Side-chain choices for a minibinder against an acetyl-CoA decarbonylase/synthase subunit

An arginine sits on a helix of the target, offering a partner both a positively charged tip and a long hydrocarbon stem. It belongs to subunit epsilon of the acetyl-CoA decarbonylase/synthase complex from Methanopyri, at a site that mixes charged and nonpolar residues.

The target sequence is: MPLPRDPTLIYTDKAEVARAPVLKMVFRRANDSLMIVGPRAVEDEEWRELLMKLREEFRMSAVCTAPYKGNDLGRKMGIVEAATLLQRDAPVLGVHPDLVVFTGSRTDVTDRVLQGLRHARPDLVKVSLNPEYCPSADYSLPTVKRDQFLQELKALVGI

The starting binder, 91 residues long, is: GVAEKLAFLNMWIQLGKFEIEEAEDPEEKKALKERLKAAQGIRSGKASSPKKILKTFKKIAKKLAKFDHSNEVVMMNAETFKDLPQALAAQ

The predicted pose of the binder on its target:
């Protein structure tokens, strides 16, 4: 059995449910944030536009895993590459993020990457910003309908 | 260790399957499938020597570079996994 990183700590099995006020605090405390943007956000105009505002508000770096002709959702980077760099604490866009935000990937893809990162990078704060709750994150929105999800994104960016 | 490398390889295989599903270009899909097959060969212990593993992934990395996949990341993973078949056989 692998030894816990700190044997005096109890590690939670599930993400803390968090809405905009808590997530704002989490984003503001980060030194170098990375947003990983998936195809669902690319394909949804309002979701996409709110992420652009969120990037500006919190000065997040971004990569986009989906085929997308624009550069306004970050540099194109496949999910395998992004996960590899994060797991090894290698630079992403020249920085070592202390916060990663997953938004717009399939739920099963998000959960699988975050399961790996939970083991390899417990030092990295992990947020799922999606309409579906993701238990493998550190913080996740609850499962909500699209309109409520978009309301949370608007609140994060102050609109 | 061997257990950690195998866990990472399993994640890489699973994420690779998701990438294949999402790719739109047939030539990109083909190269991603080659990468997946090579990774599965390492896990099953059917892959050959470390030198052959690196050579195989170097060819795959060149094909994937046309579609904006980093050569460095592909080869970084190949280096991590090249000795796994021999290490698994020794257990």
């Amino acid at each position: 059995m692998p030894l816990p990183r700190d044997p005096t700590l109890i590690y939670t099995d599930k993400a803390e449910v968090a809405r905009a006020p808590v997530l704002k605090m989490v984003f503001r405390r980060a030194n170098d944030s990375l947003m990983i943007v998936g195809p669902r956000a690319v394909e949804d105009e309002e979701w996409r536009e709110l992420l652009m505002k969120l990037r500006e508000e919190f000065r997040m770096s971004a990569v986009c895993t989906a085929p997308y002709k624009g550069n306004d959702l970050g540099r194109k980077m496949g999910i395998v590459e992004a996960a590899t760099l994060l797991q090894r604490d290698a630079p992403v866009l020249g920085v070592h993020p202390d916060l990663v935000v997953f938004t717009g990937s399939r739920t099963d893809v998000t959960d699988r990457v975050l399961q790996g990162l939970r083991h390899a990078r417990p030092d990295l704060v992990k947020v799922s910003l999606n309409p579906e709750y993701c238990p493998s994150a550190d913080y996740s929105l609850p499962t909500v309908k699209r309109d409520q999800f978009l309301q949370e994104l608007k609140a994060l960016v102050g609109i | 260790g061997v257990a950690e490398k195998l866990a990472f390889l399993n994640m890489w295989i699973q994420l690779g399957k998701f990438e294949i599903e999402e790719a739109e270009d047939p030539e990109e899909k083909k190269a991603l499938k080659e990468r997946l097959k090579a990774a599965q060969g390492i896990r099953s212990g059917k892959a050959s020597s470390p030198k052959k593993i690196l050579k195989t992934f170097k060819k795959i990395a060149k094909k994937l570079a046309k579609f904006d996949h980093s050569n460095e990341v592909v080869m970084m993973n190949a280096e991590t996994f090249k000795d796994l078949p021999q290490a698994l056989a020794a257990q």

That arginine is Arg112. Each round makes one substitution in the parent, the best design so far. However believable they seem, all structures and outcomes here are computed, not measured.

What happens on changing methionine 76 to phenylalanine, in the binder's fourth helix? Predicted binding is weaker. Either side chain rests against target Arg88, so the ring finds no new partner, while binder Phe18 loses touch with target Asp108. Methionine stays.

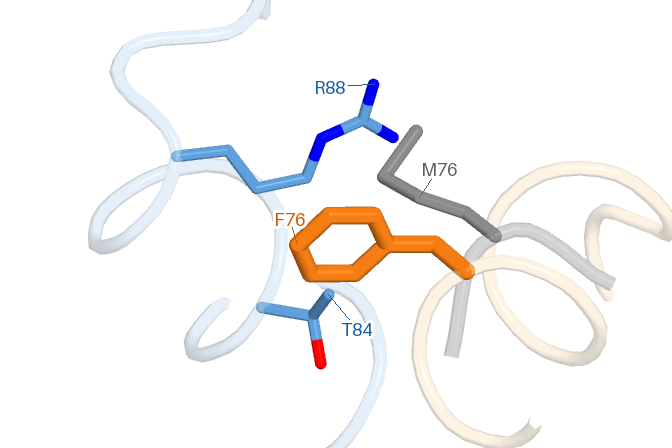
Methionine 76 to phenylalanine near target Thr84 and Arg88, with the old side chain gray, the new one orange and target residues blue. Here and below, any dashes link polar atoms that lie close in one sampled model; the description keeps to bonds found in a majority of the models.

How does serine 70 to lysine, in a binder loop, fare? It scores below the parent. The backbone hydrogen bond from Ser70 to target Glu81 gives way to simple packing, with no salt bridge despite the opposite charges. Binder Phe18 and Arg35 also part from target Asp108 and Val80, respectively.

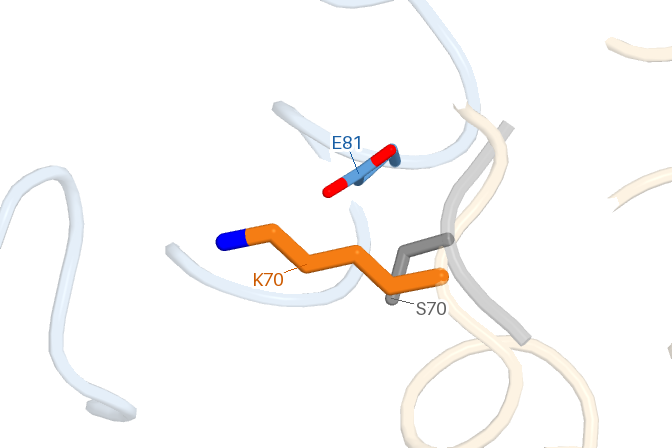
Serine 70 to lysine, beside target Glu81.

What about glutamate 19 to leucine, in the first helix? Computed binding goes down sharply. Binder Glu19 lies against target Ile79 and Val80 and hydrogen-bonds to their backbone, which a leucine side chain cannot do. The variant cannot be placed reliably on the target, suggesting that this polar grip anchors the binder.

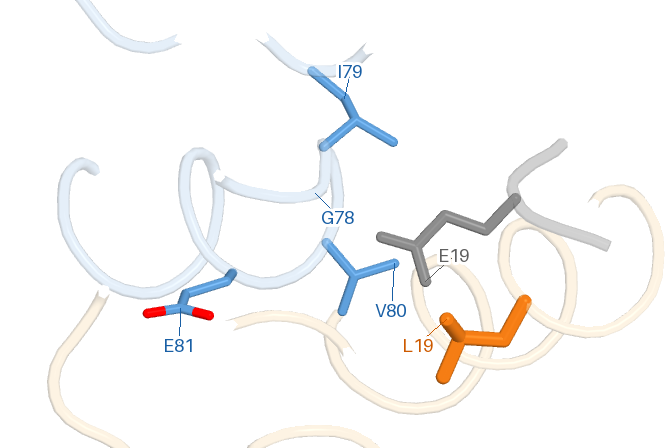
Glutamate 19 to leucine, overlaid on the parent's pose, with target Gly78, Ile79, Val80 and Glu81.

Does leucine 15 to methionine, on the same helix, help? No, the modelled interface deteriorates. Binder Leu15 meets target Val113, and methionine reaches Ile79, Val80 and Arg112 as well. The added contacts do not explain the decline, though holding a more flexible chain still may carry a cost.

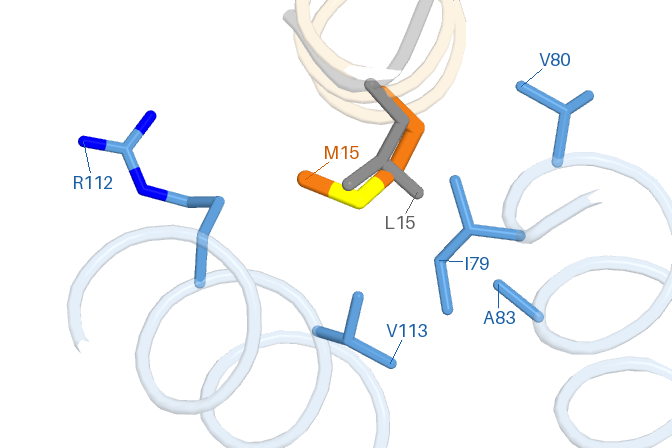
Leucine 15 to methionine, among target Ile79, Val80, Ala83, Arg112 and Val113.

And next door, does glutamine 14 to aspartate help? Yes, predicted binding is stronger, and this variant becomes the parent. Binder Gln14 leans on target Arg112 and hydrogen-bonds to it. Aspartate keeps the packing and forms a salt bridge, so pairing the arginine with a negative charge is the likely benefit.

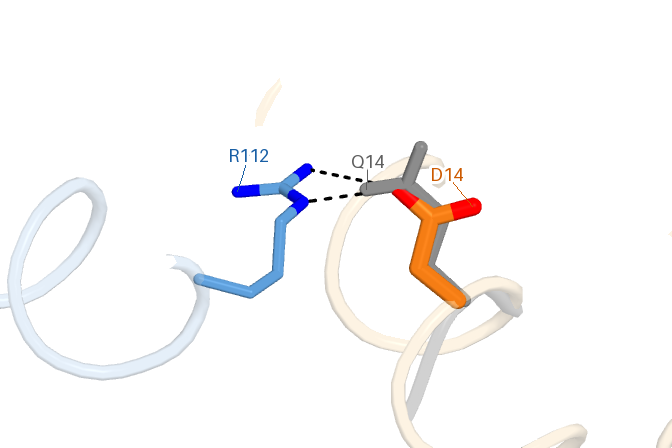
Glutamine 14 to aspartate, beside target Arg112.

What follows from changing the new aspartate 14 to tryptophan? Computed binding goes down, so Asp14 remains. The large ring spreads over target Asp108, Val109 and Arg112 but forfeits the salt bridge. Binder Trp12 also leaves target Val80, and binder Glu19 releases target Ile79. Matching charge appears to matter more here than covering surface.

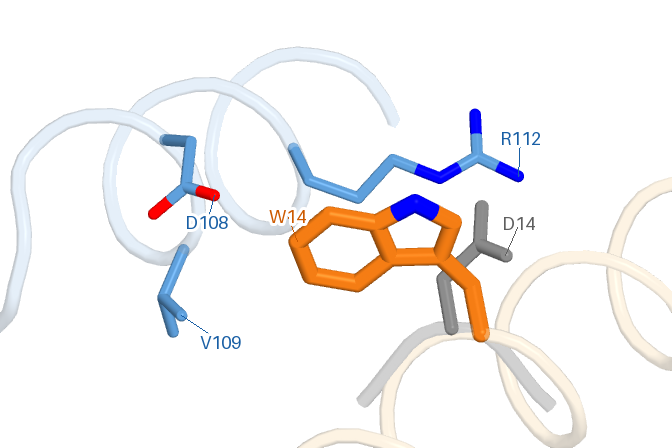
Aspartate 14 to tryptophan, with target Asp108, Val109 and Arg112.

Where does asparagine 71 to glutamate, in the fourth helix, land? It scores above the parent and is carried forward. Neither residue makes lasting contact with the target, and elsewhere binder Phe18 merely loses its packing against target Arg106. The contacts leave this gain unexplained.

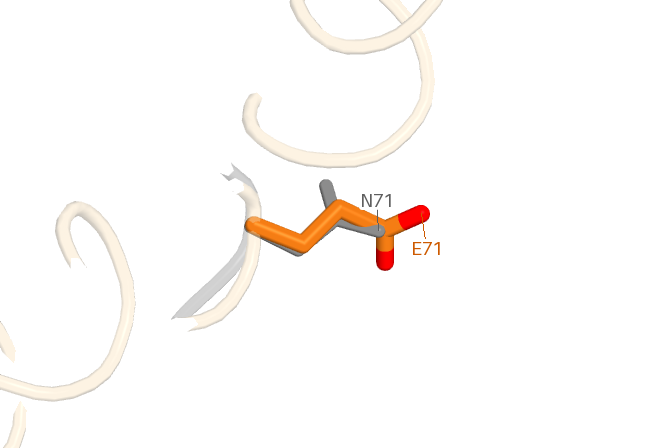
Asparagine 71 to glutamate, with no target residue near enough to show.

What comes of tryptophan 12 to leucine, back in the first helix? The modelled interface improves greatly, and Leu12 joins the parent. Tryptophan rests on target Val80, whereas leucine only grazes Val80, Ala83 and Thr84. Elsewhere, binder Glu28 gains a salt bridge to target Lys76, binder Asn77 settles against target Thr84, and binder Met11 trades target Gln87 for Gly116. Binder Glu19 gives up its packing and hydrogen bond with target Ile79. Perhaps removing the bulky ring lets the whole binder seat itself better.

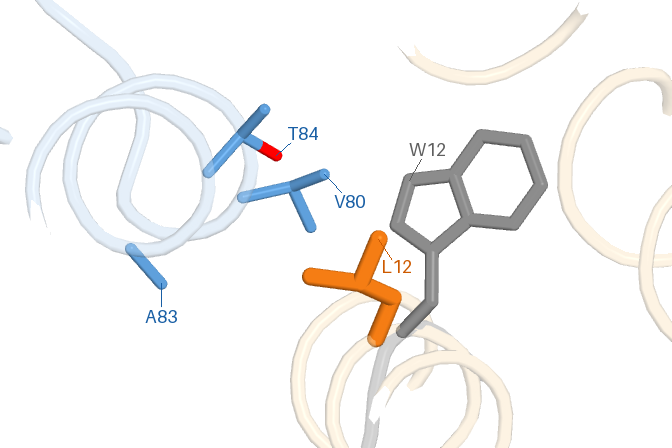
Tryptophan 12 to leucine, with target Val80, Ala83 and Thr84.

How does asparagine 77 to histidine, in the fourth helix, compare? Predicted binding is weaker. Both residues touch target Thr84 and hydrogen-bond to it, but contacts shift along the binder's first helix: alongside some gains, Met11, Phe18 and Glu19 lose target Gly116, Arg112 and Gly78, respectively. The ring may nudge the binder into a less favorable position.

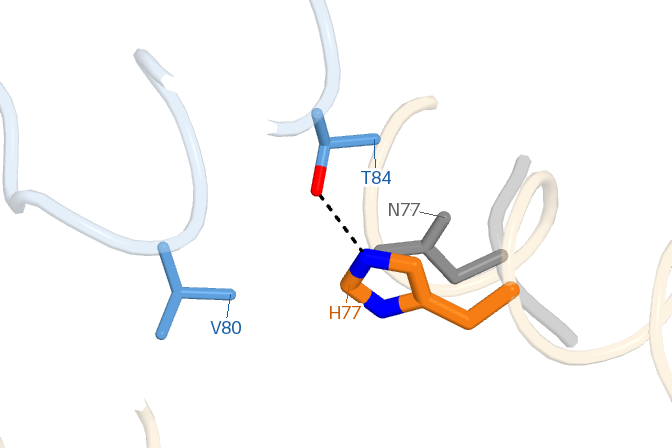
Asparagine 77 to histidine, near target Val80 and Thr84.

What does methionine 76 to tryptophan do? It scores about level with the parent and is not kept. Tryptophan retains the packing against target Arg88, adds a backbone hydrogen bond to it and reaches Ala90. Binder Asn77 gains a hydrogen bond to that arginine but loses its packing with target Thr84. Extra contacts again bring no clear benefit.

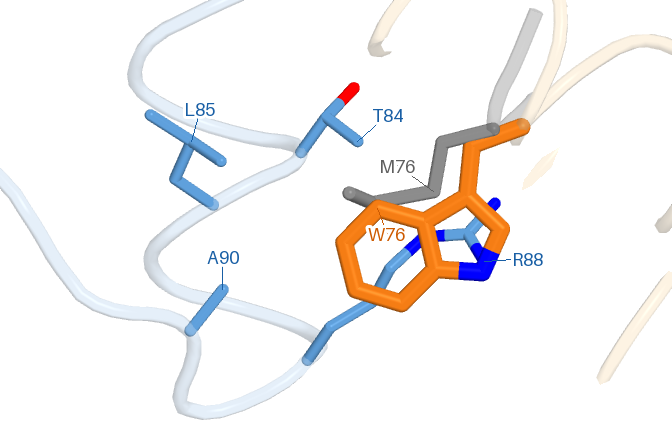
Methionine 76 to tryptophan, with target Thr84, Leu85, Arg88 and Ala90.

Does serine 70 to asparagine make a difference? Computed binding holds about steady, and serine stays. The loop keeps its backbone hydrogen bond to target Glu81, while binder Glu19 regains its hold on target Ile79. Set beside the lysine result, this suggests that position 70 tolerates side chains that preserve its backbone bond.

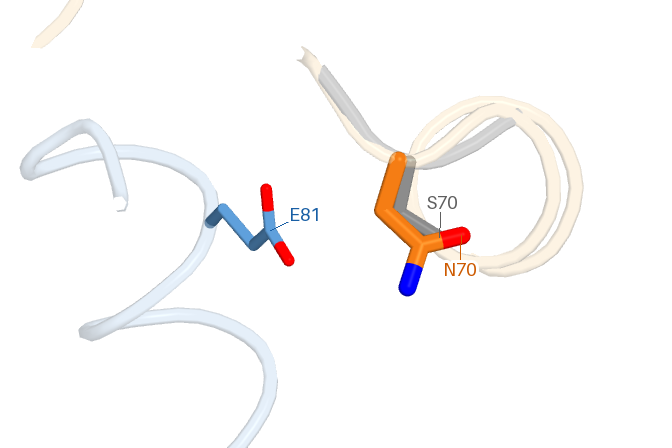
Serine 70 to asparagine, beside target Glu81.

And methionine 76 to leucine? Predicted binding is essentially unchanged, so the parent stands. Leucine also lies against target Arg88, and binder Met11 picks up target Val113. Several nonpolar residues evidently serve here, and size alone cannot account for phenylalanine's poorer showing in an earlier parent.

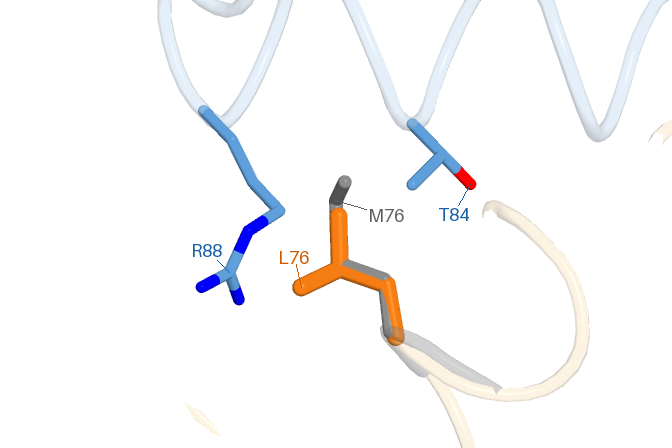
Methionine 76 to leucine, near target Thr84 and Arg88.

What is the effect of glycine 16 to alanine, in the first helix? The modelled interface is much the same, and glycine is retained. Both residues just brush target Val80. Alanine generally favors a helix more than glycine does, but no advantage shows here.

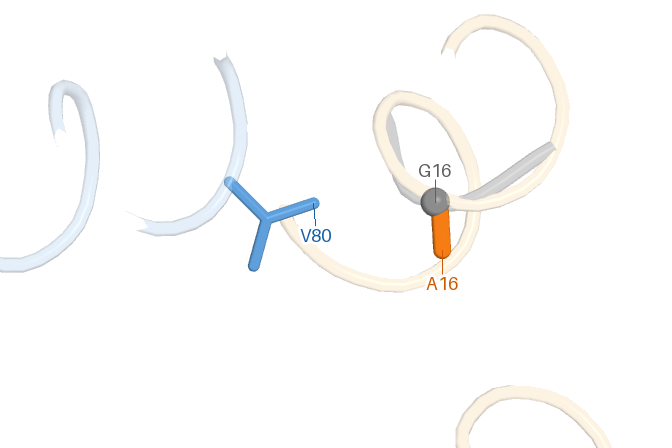
Glycine 16 to alanine, near target Val80.

How about aspartate 83 to histidine, in the binder's fourth helix? It scores roughly even with the parent and is set aside. Neither side chain engages the target consistently, and renewed packing between binder Glu19 and target Ile79 makes no evident difference.

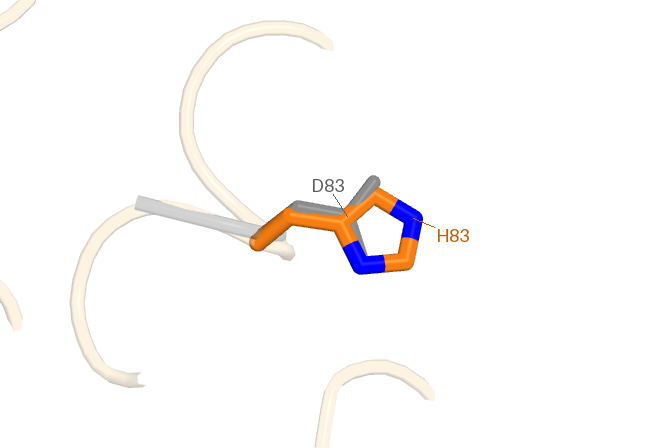
Aspartate 83 to histidine, with no target residue close enough to draw.

What happens with phenylalanine 18 to arginine, in the first helix? Computed binding hardly moves, and phenylalanine stays. Its ring covers target Asp108, Val109 and Arg112. Arginine forms a salt bridge with Asp108 and lies against Val109 and Arg106, close to the latter's positive charge. Attraction and repulsion may roughly cancel.

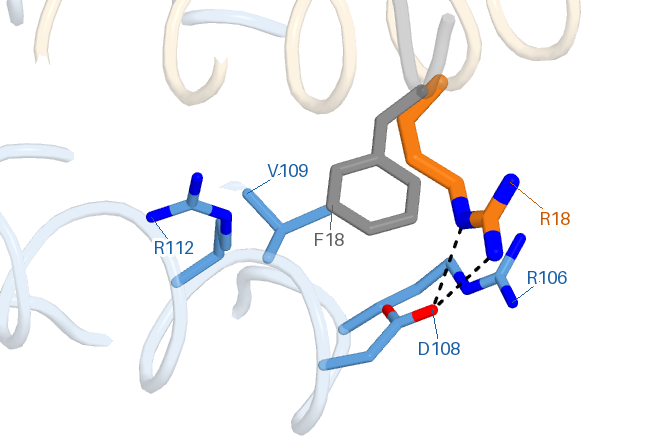
Phenylalanine 18 to arginine, with target Arg106, Asp108, Val109 and Arg112.

The best design overall combines glutamine 14 to aspartate, asparagine 71 to glutamate and tryptophan 12 to leucine. Its interface is modelled with confidence, and its predicted binding is far stronger than the starting binder's.

Its sequence is: GVAEKLAFLNMLIDLGKFEIEEAEDPEEKKALKERLKAAQGIRSGKASSPKKILKTFKKIAKKLAKFDHSEEVVMMNAETFKDLPQALAAQ

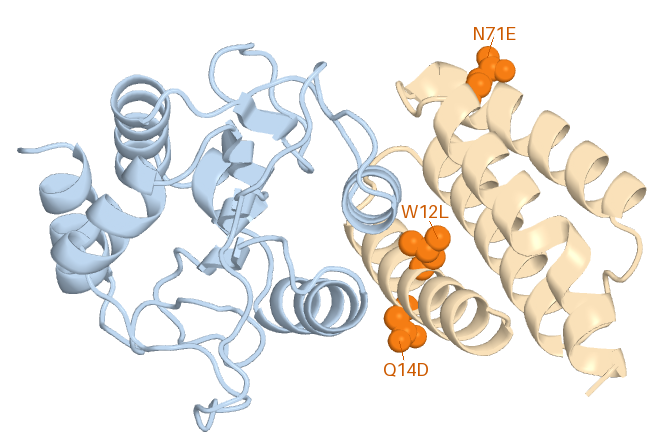
The final complex, with the target pale blue, the binder pale orange and side chains that differ from the start as orange spheres.

So what does this target want? On the binder's first helix, the predictions favor aspartate at 14 to pair with target Arg112, glutamate at 19 to hydrogen-bond to the backbone of target Val80, and leucines at 12 and 15 facing largely nonpolar surface. Further along, they favor a residue at 70 that preserves the backbone bond to target Glu81, asparagine at 77 against target Thr84, and glutamate at 71 for reasons that remain unclear. Position 76 accepts methionine, leucine or tryptophan, and position 18 phenylalanine or arginine. The model also shows binder Phe8 and Val73 packing around target Thr84, and binder Glu21 and Glu28 pairing with target Arg106 and Lys76, though no round tests these positions.

The predictions argue most strongly against replacing the binder's Glu19 with leucine. They also disfavor tryptophan at 12 or 14, methionine at 15, lysine at 70, phenylalanine at 76 and histidine at 77. On this surface, they favor matched charges and preserved backbone hydrogen bonds over simply touching more residues.